Scientist: The target is an XRE family transcriptional regulator from Bifidobacterium pseudolongum.

Target sequence: MSKPTQLSETEKGVRDFIRAQMGLHGENGFSLSKKTGRSYTYTRERVEGLRAWTIADVDTLSALWGIPVLEFFSQAVKLR

Starting nanobody, numbered sequentially along the chain: EVQLVESGGGLVQTGGSLRLSCTASGSTLRIGGAGWYRQVPGTQYELVAGISEKGTINYEDSVKGRFTISRDNAKNTLYLQMNSLKPEDTGMYYCAGRLEGSYRISWGQGTQVTVSS

Predicted complex (target, then binder):
């Protein structure tokens, strides 16, 4: 495993918004990984901020949680 | 949307206890999911405890057995009972919540918790 990637401010906001939604939906890294179809390791690294969530990940979570993509980013940016 | 107000933070010694409260402003509201988050400045937000729409409760491993999340629907209030506090629990504590049927998260302004050795 390489060094953790330094996240941009917006990437940090996305991470923090996803962590908030996980708490409000009762998800942890394991349960979320099962719902997205990604490995536990992939999910844990992004939840913990070692890697950035991708735009495709946001699409998946937007669909999972019923959050319009523009609203997803609007709220994420407010957390920066 | 809803306004959330936290209270109950403060300075406490290691081993002490605090009870945080988070009250939703407005009339009778049906809160979907709600939770407590904390941040030491310069670090990421950490989920402390959450209650989902279906009532599932989750805690971060570092607080399990010491913290208890609860809510009183009659008072529109979310609580976090924090026992056996440690210096590493120091941080700004925020409550967050969403109304049923809403995708917007409402955040409080935060309440400081400082645990001295």
């Amino acid at each position: 495993m390489s060094k953790p990637t330094q996240l941009s401010e917006t990437e940090k906001g996305v991470r923090d918004f996803i962590r908030a939604q996980m708490g409000l939906h009762g998800e942890n890294g394991f349960s979320l990984s099962k719902k997205t179809g990604r490995s536990y390791t992939y999910t844990r690294e992004r939840v913990e901020g070692l890697r950035a969530w991708t735009i495709a990940d946001v699409d998946t979570l937007s669909a999972l949680w019923g959050i319009p993509v523009l609203e997803f980013f609007s709220q994420a940016v407010k957390l920066r | 949307e809803v306004q959330l107000v936290e209270s109950g933070g403060g300075l406490v010694q290691t081993g002490g206890s605090l009870r945080l409260s988070c009250t939703a402003s407005g009339s009778t509201l049906r809160i979907g999911g709600a939770g407590w988050y904390r941040q030491v400045p310069g670090t990421q937000y950490e989920l402390v405890a959450g209650i989902s729409e279906k009532g599932t409760i989750n805690y971060e491993d570092s607080v399990k057995g010491r913290f208890t999340i609860s809510r009183d629907n009659a008072k529109n209030t979310l609580y976090l009972q924090m026992n056996s506090l440690k210096p590493e629990d120091t941080g700004m504590y925020y409550c967050a919540g969403r109304l049923e049927g809403s995708y917007r998260i409402s955040w409080g302004q935060g309440t400081q918790v400082t645990v001295s050795s």

Colleague: Every structure and binding outcome here comes from computational prediction, with nothing measured.

Scientist: What does G33S+N58F do in the binder's CDR1 and CDR2?

Colleague: It is predicted to be deleterious. It adds a small hydroxyl side chain and swaps an amide for an aromatic ring. Neither this variant nor the starting design docks reliably, so contacts can't say why. The start remains the reference, the best design so far, on which each step builds.

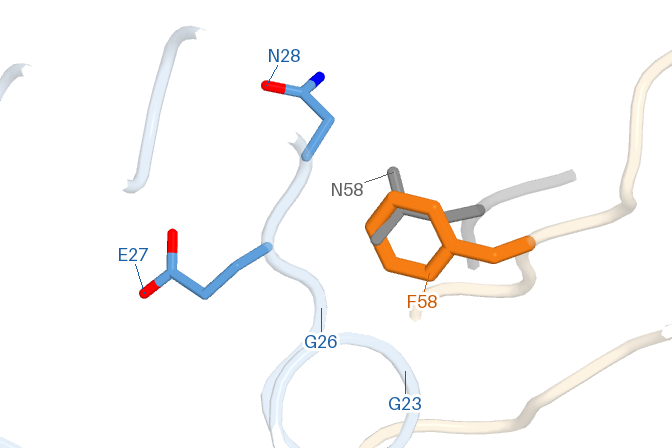
N58F near target G23, G26, E27 and N28, with the old side chain gray, the new one orange and target residues blue. Here and below, any dashes link polar atoms that lie close in one sampled model; the description keeps to bonds found in a majority of the models.

Scientist: And A96R+Y103F, in CDR3?

Colleague: Predicted affinity is lower. Position 96 gains bulk and positive charge while 103 loses its hydroxyl, and the binder's placement stays uncertain.

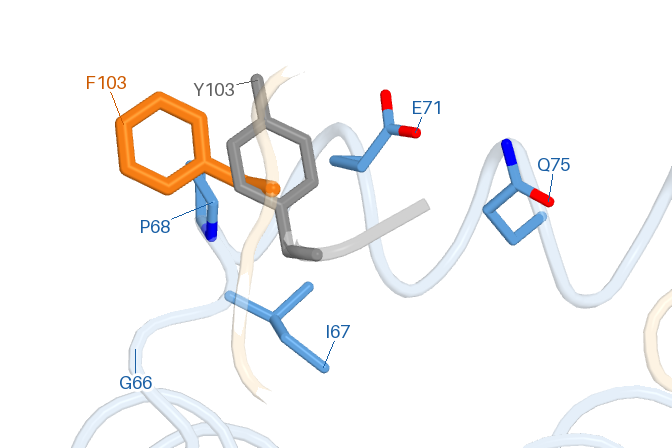
Y103F beside target I67, P68, E71 and Q75.

Scientist: How about T56V+R104Y+I105L?

Colleague: That is a poorer predicted binder. CDR2 loses a hydroxyl, and CDR3 loses a charge and has a hydrophobic side chain reshaped. There is no dependable complex to interpret.

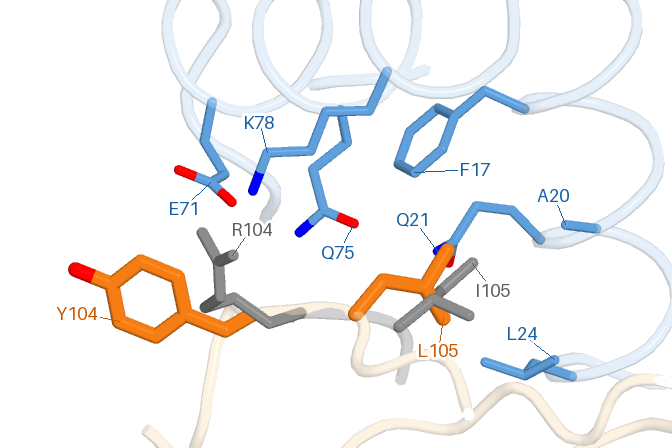
R104Y+I105L with target F17, L24, E71 and K78.

Scientist: What comes of G33F+R104L?

Colleague: It is expected to be a weaker binder. Both changes add hydrophobic surface, but no clear binding mode emerges.

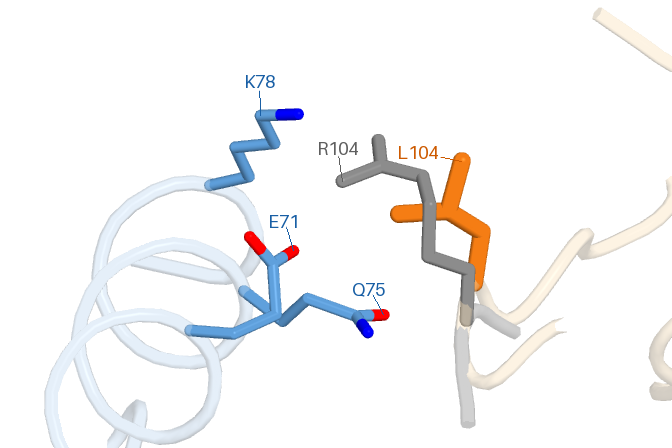
R104L near target E71, Q75 and K78.

Scientist: And G33H+R98F+R104K?

Colleague: This step is predicted to be deleterious. With rings at 33 and 98 and a different positive group at 104, the interface is still unresolved.

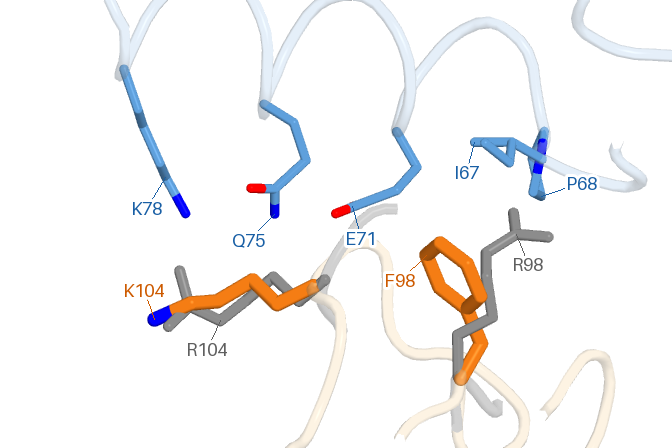
R98F+R104K near target I67, E71 and K78, with the old binder overlaid on the new pose.

Scientist: What about N58R+Y103I?

Colleague: Predicted affinity is lower than the reference's. CDR2 gains a charge and CDR3 trades a ring for a branched chain, without settling where the binder sits.

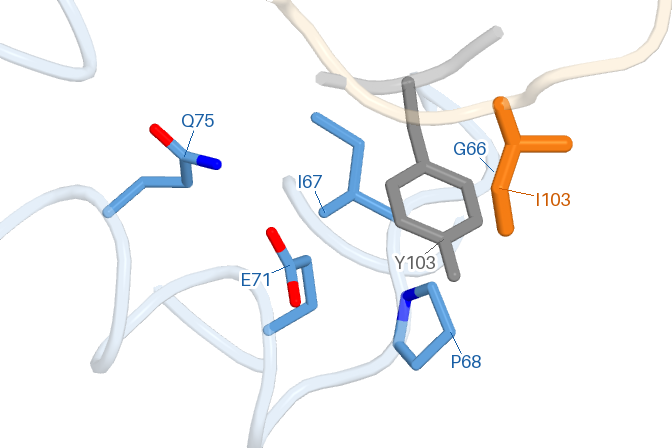
Y103I beside target I67, P68 and E71.

Scientist: And S52I+N58L, both in CDR2?

Colleague: They make a poorer predicted binder. Two polar side chains become hydrophobic, and the modelled geometry is too doubtful to supply a reason.

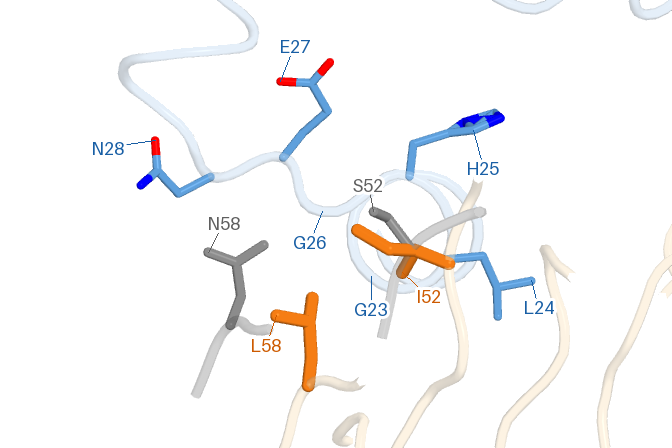
S52I+N58L along target residues G23 to N28.

Scientist: How does G33W+N58S fare?

Colleague: It is expected to bind more weakly. A bulky indole at 33 and a shorter polar group at 58 give no trustworthy placement, so the start is still the reference.

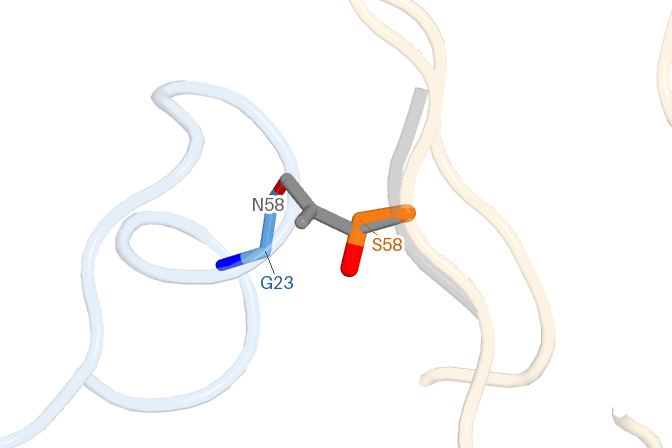
N58S near target G23, with the old binder overlaid on the new pose.

Scientist: What does A34Y+Y103F do?

Colleague: It is predicted to be beneficial and becomes the reference. The binder now has a defined position. Its F103 rests against target I67, P68 and E71, a partly hydrophobic surface suited to a phenyl ring, and its backbone there hydrogen bonds to target Q75. Y34, in CDR1, only grazes target G23 and L24. Y103F fares worse when paired with A96R, so its partner seems to matter, but neither change here is tested alone.

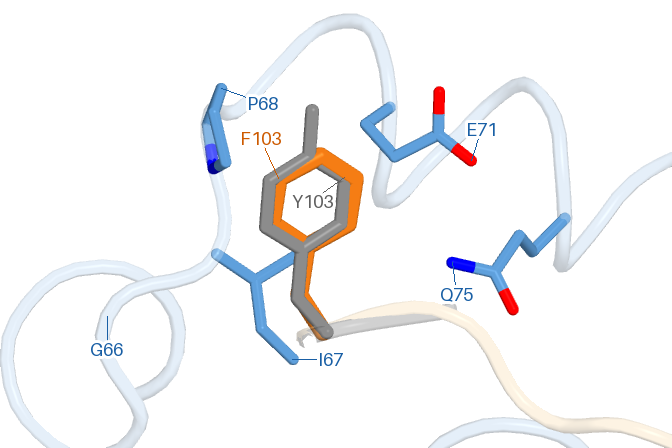
Y103F with target G66, I67, P68, E71 and Q75.

Scientist: From there, what about G50S+N58T+I105A?

Colleague: Predicted affinity is much lower, and the defined placement is lost. In the reference, binder I105 nestles against target F17, A20, Q21 and L24, with its backbone bonded to target Q75. Binder N58 hydrogen bonds to the backbone of target G26, and binder G50 skims target G23. Alanine plausibly leaves the hydrophobic patch underfilled, though the CDR2 changes may contribute.

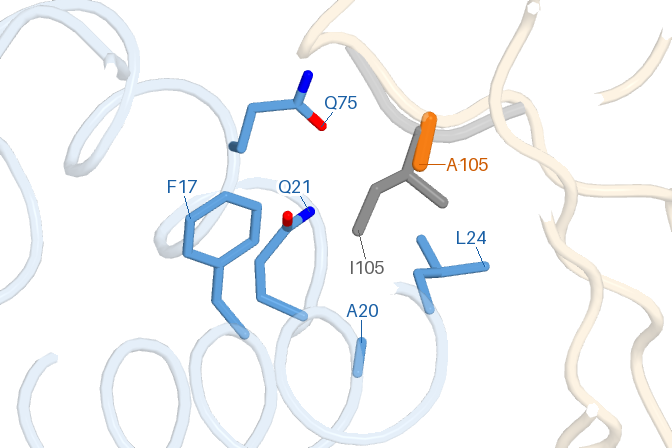
I105A among target F17, A20, Q21, L24 and Q75.

Scientist: And G33N+F103R?

Colleague: It is a far poorer predicted binder, with no reliable docking. It removes the ring lying on target I67, P68 and E71, and adds a side chain where glycine brushes target L24. Either could be responsible.

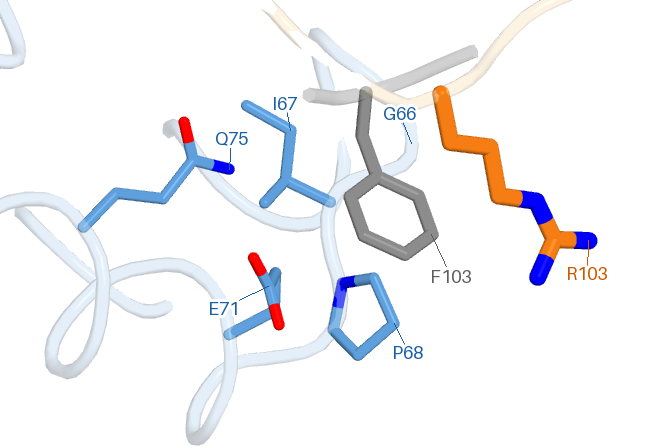
F103R near target I67, P68 and E71, with the variant overlaid on the earlier design's pose.

Scientist: What happens with T56Y+F103N?

Colleague: The pair is predicted to be strongly deleterious. Binder T56 lies against target G26 in the reference, where tyrosine may be too large, and a small polar asparagine at 103 probably can't replace the ring's packing. The new contacts are too uncertain to check this.

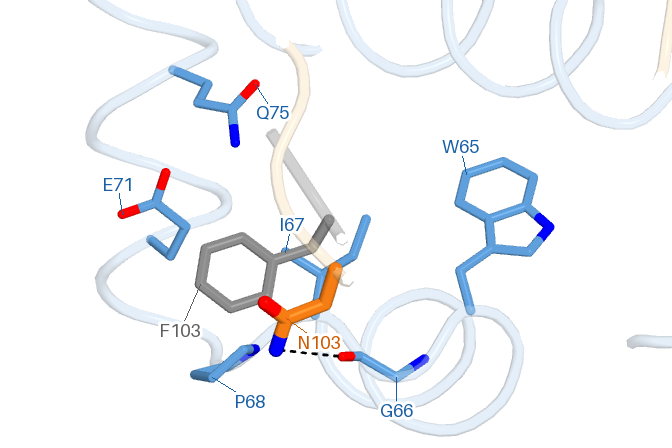
F103N beside target W65, I67, P68 and E71.

Scientist: How about R98V+E100R+F103R, all in CDR3?

Colleague: Predicted affinity is much higher, making this the reference. Binder R103 keeps the contact with target I67 but exchanges P68 and E71 for H25 and W65. Its side chain hydrogen bonds to target Q21, and its backbone to both Q21 and Q75. Arginine seems to suit this mixed site, with a long stem for packing and a tip that donates hydrogen bonds. Binder V98 sits against the hydrophobic target L24, which R98 only skims, while R100, like E100, makes no lasting contact. The gain comes even though binder N58 lets go of target G26. Since F103R fares badly alongside G33N, its value probably depends on the accompanying changes.

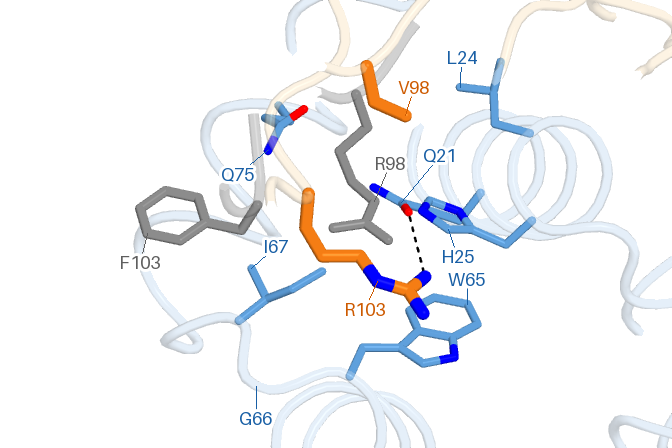
R98V+F103R with target Q21, L24, H25, W65 and I67.

Scientist: And S102L+R104N, on either side of that arginine?

Colleague: That is expected to be a much weaker binder, and its position becomes unclear. Binder R104 forms a salt bridge with target E71, which neutral asparagine can't retain. That loss may outweigh any relief of repulsion from nearby target K78. Leucine also adds bulk where binder S102 lightly meets target H25.

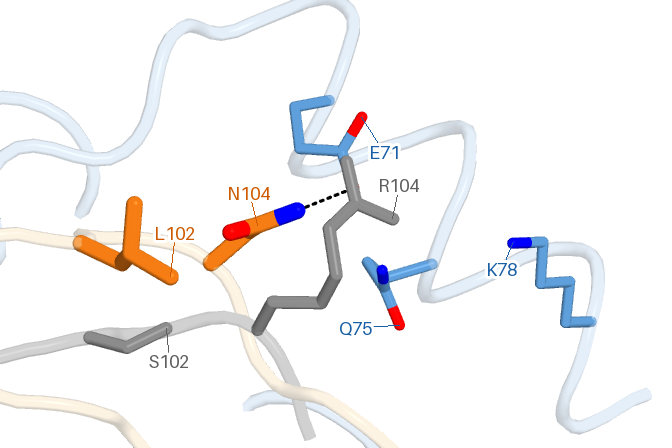
S102L+R104N with target E71, Q75 and K78.

Scientist: What does Y34A+R103Y give?

Colleague: A far poorer predicted binder. Its Y103 lies on target G66, I67 and P68, bonds to the G66 backbone and keeps its own backbone bond to Q75, but arginine's contacts with target Q21, H25 and W65 are gone. Binder position 34 grazes target G23 and L24 either way. That points toward 103, although Y34 could matter for loop shape.

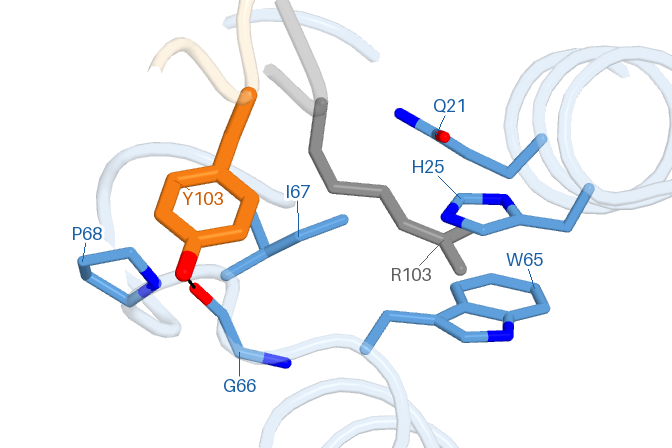
R103Y among target Q21, H25, W65, G66, I67 and P68.

Scientist: And G35K+S52G?

Colleague: Predicted affinity is sharply lower, with no convincing complex. Binder G35 is just in reach of target L24, so a long charged lysine may crowd that hydrophobic spot. Glycine at 52 also removes the serine that leans on target H25.

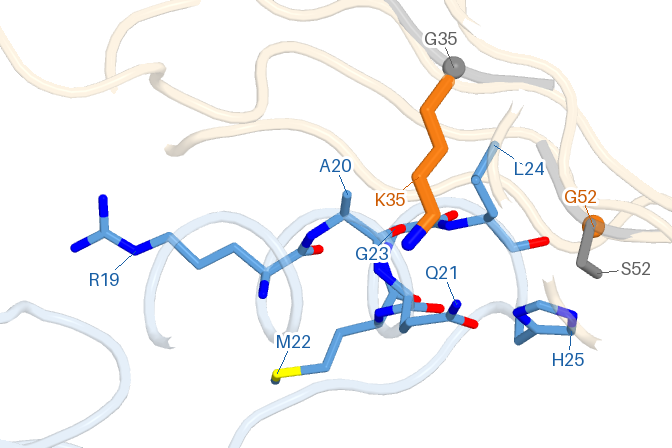
G35K+S52G along target R19 to H25, with the variant overlaid on the earlier design's pose.

Scientist: What about G32A+G33N, in CDR1?

Colleague: It is expected to be a stronger binder, and both changes carry forward. Where G33 only brushes target L24, the N33 amide hydrogen bonds to that residue's backbone. Binder position 32 has no persistent contact before or after, though alanine might stiffen the loop. Target H25 also gains a hydrogen bond from binder R103 and loses its packing with binder S52.

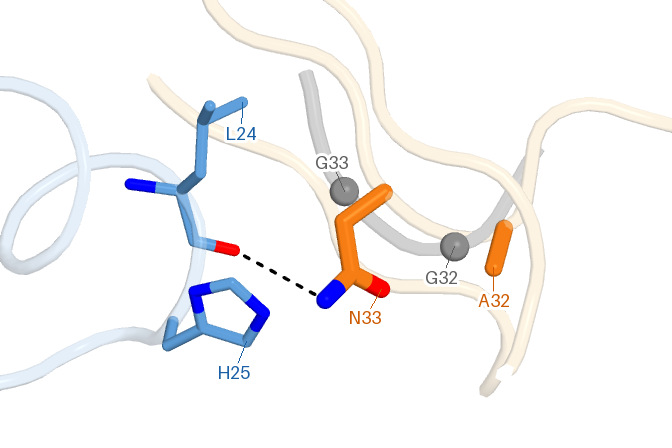
G32A+G33N near target L24 and H25.

Scientist: How does N33G+R103Y compare with that reference?

Colleague: It is predicted to be highly deleterious. Glycine gives up the bond to the target L24 backbone. Tyrosine settles on target I67, P68 and E71, retaining the backbone bond to Q75 but losing the bonds to Q21 and H25 and the packing on W65. Binder V98 replaces A96 against target L24. The lost hydrogen bonds are a likely cause, though the two changes can't be separated.

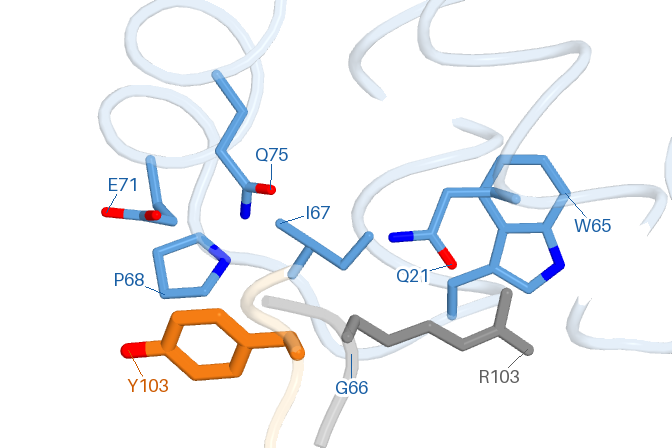
R103Y with target Q21, W65, I67, P68 and E71.

Scientist: And G35L+V98T+R103F?

Colleague: Predicted affinity is far lower, and the binder has no secure placement. Phenylalanine can't make arginine's side-chain bonds to target Q21 and H25. Binder G35 and V98 both lie at the edge of target L24, where leucine's bulk or threonine's polarity might also hurt.

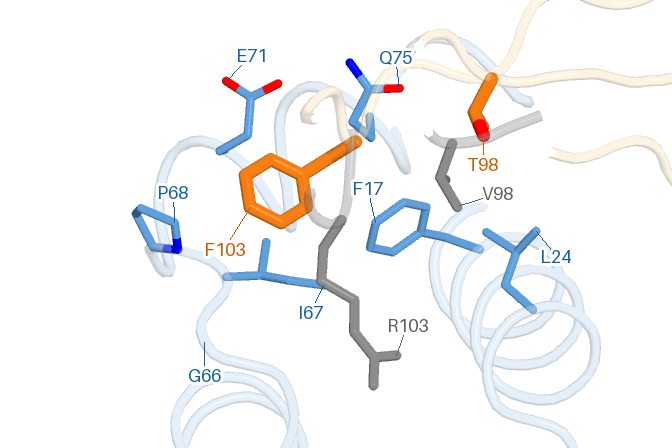
V98T+R103F with target F17, L24, I67 and P68.

Scientist: Which design is best overall?

Colleague: The one carrying G32A+G33N+A34Y+R98V+E100R+Y103R, a far better predicted binder than the start, with a confidently modelled interface.

Its sequence: EVQLVESGGGLVQTGGSLRLSCTASGSTLRIANYGWYRQVPGTQYELVAGISEKGTINYEDSVKGRFTISRDNAKNTLYLQMNSLKPEDTGMYYCAGVLRGSRRISWGQGTQVTVSS

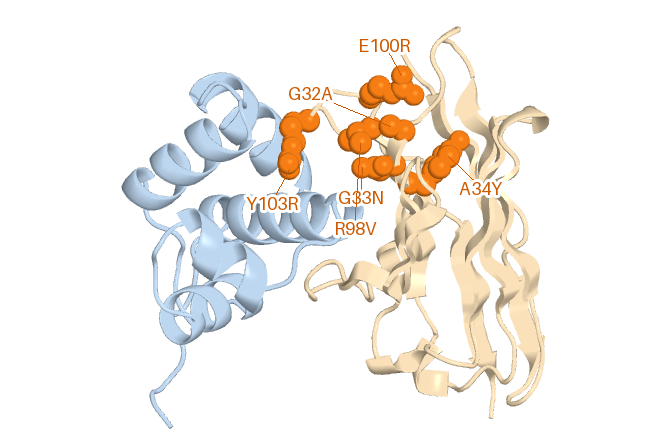
The whole final complex, with the target pale blue, the binder pale orange and side chains that differ from the start as orange spheres.

Scientist: So what does this target want from a binder?

Colleague: The predictions favor hydrophobic cover around target A20 and L24, bordered by hydrogen bonds. Binder I105 and A96 supply cover from CDR3. The framework, never varied here, also takes part: binder Y37 packs against target A20 and L24 and bonds to their backbones, binder W107 meets target A20 and L79, and binder L47 meets target G23. Binder Q44 and Y45 extend the interface to target R15, D16 and R19.

For polar contacts, the predictions favor arginine at binder 103, reaching target Q21, H25 and W65, in the company of V98 and R100. They also favor a positive side chain at binder 104 facing target E71, and asparagine at binder 33, alongside A32, bonding to the target L24 backbone.

They disfavor variants that put an aromatic ring in place of the established R103, shrink I105, neutralize R104 or enlarge G35. All of this is inferred from combined changes, and context matters: N33 and R103 are predicted to be strongly deleterious together in one background, yet both belong to the best design.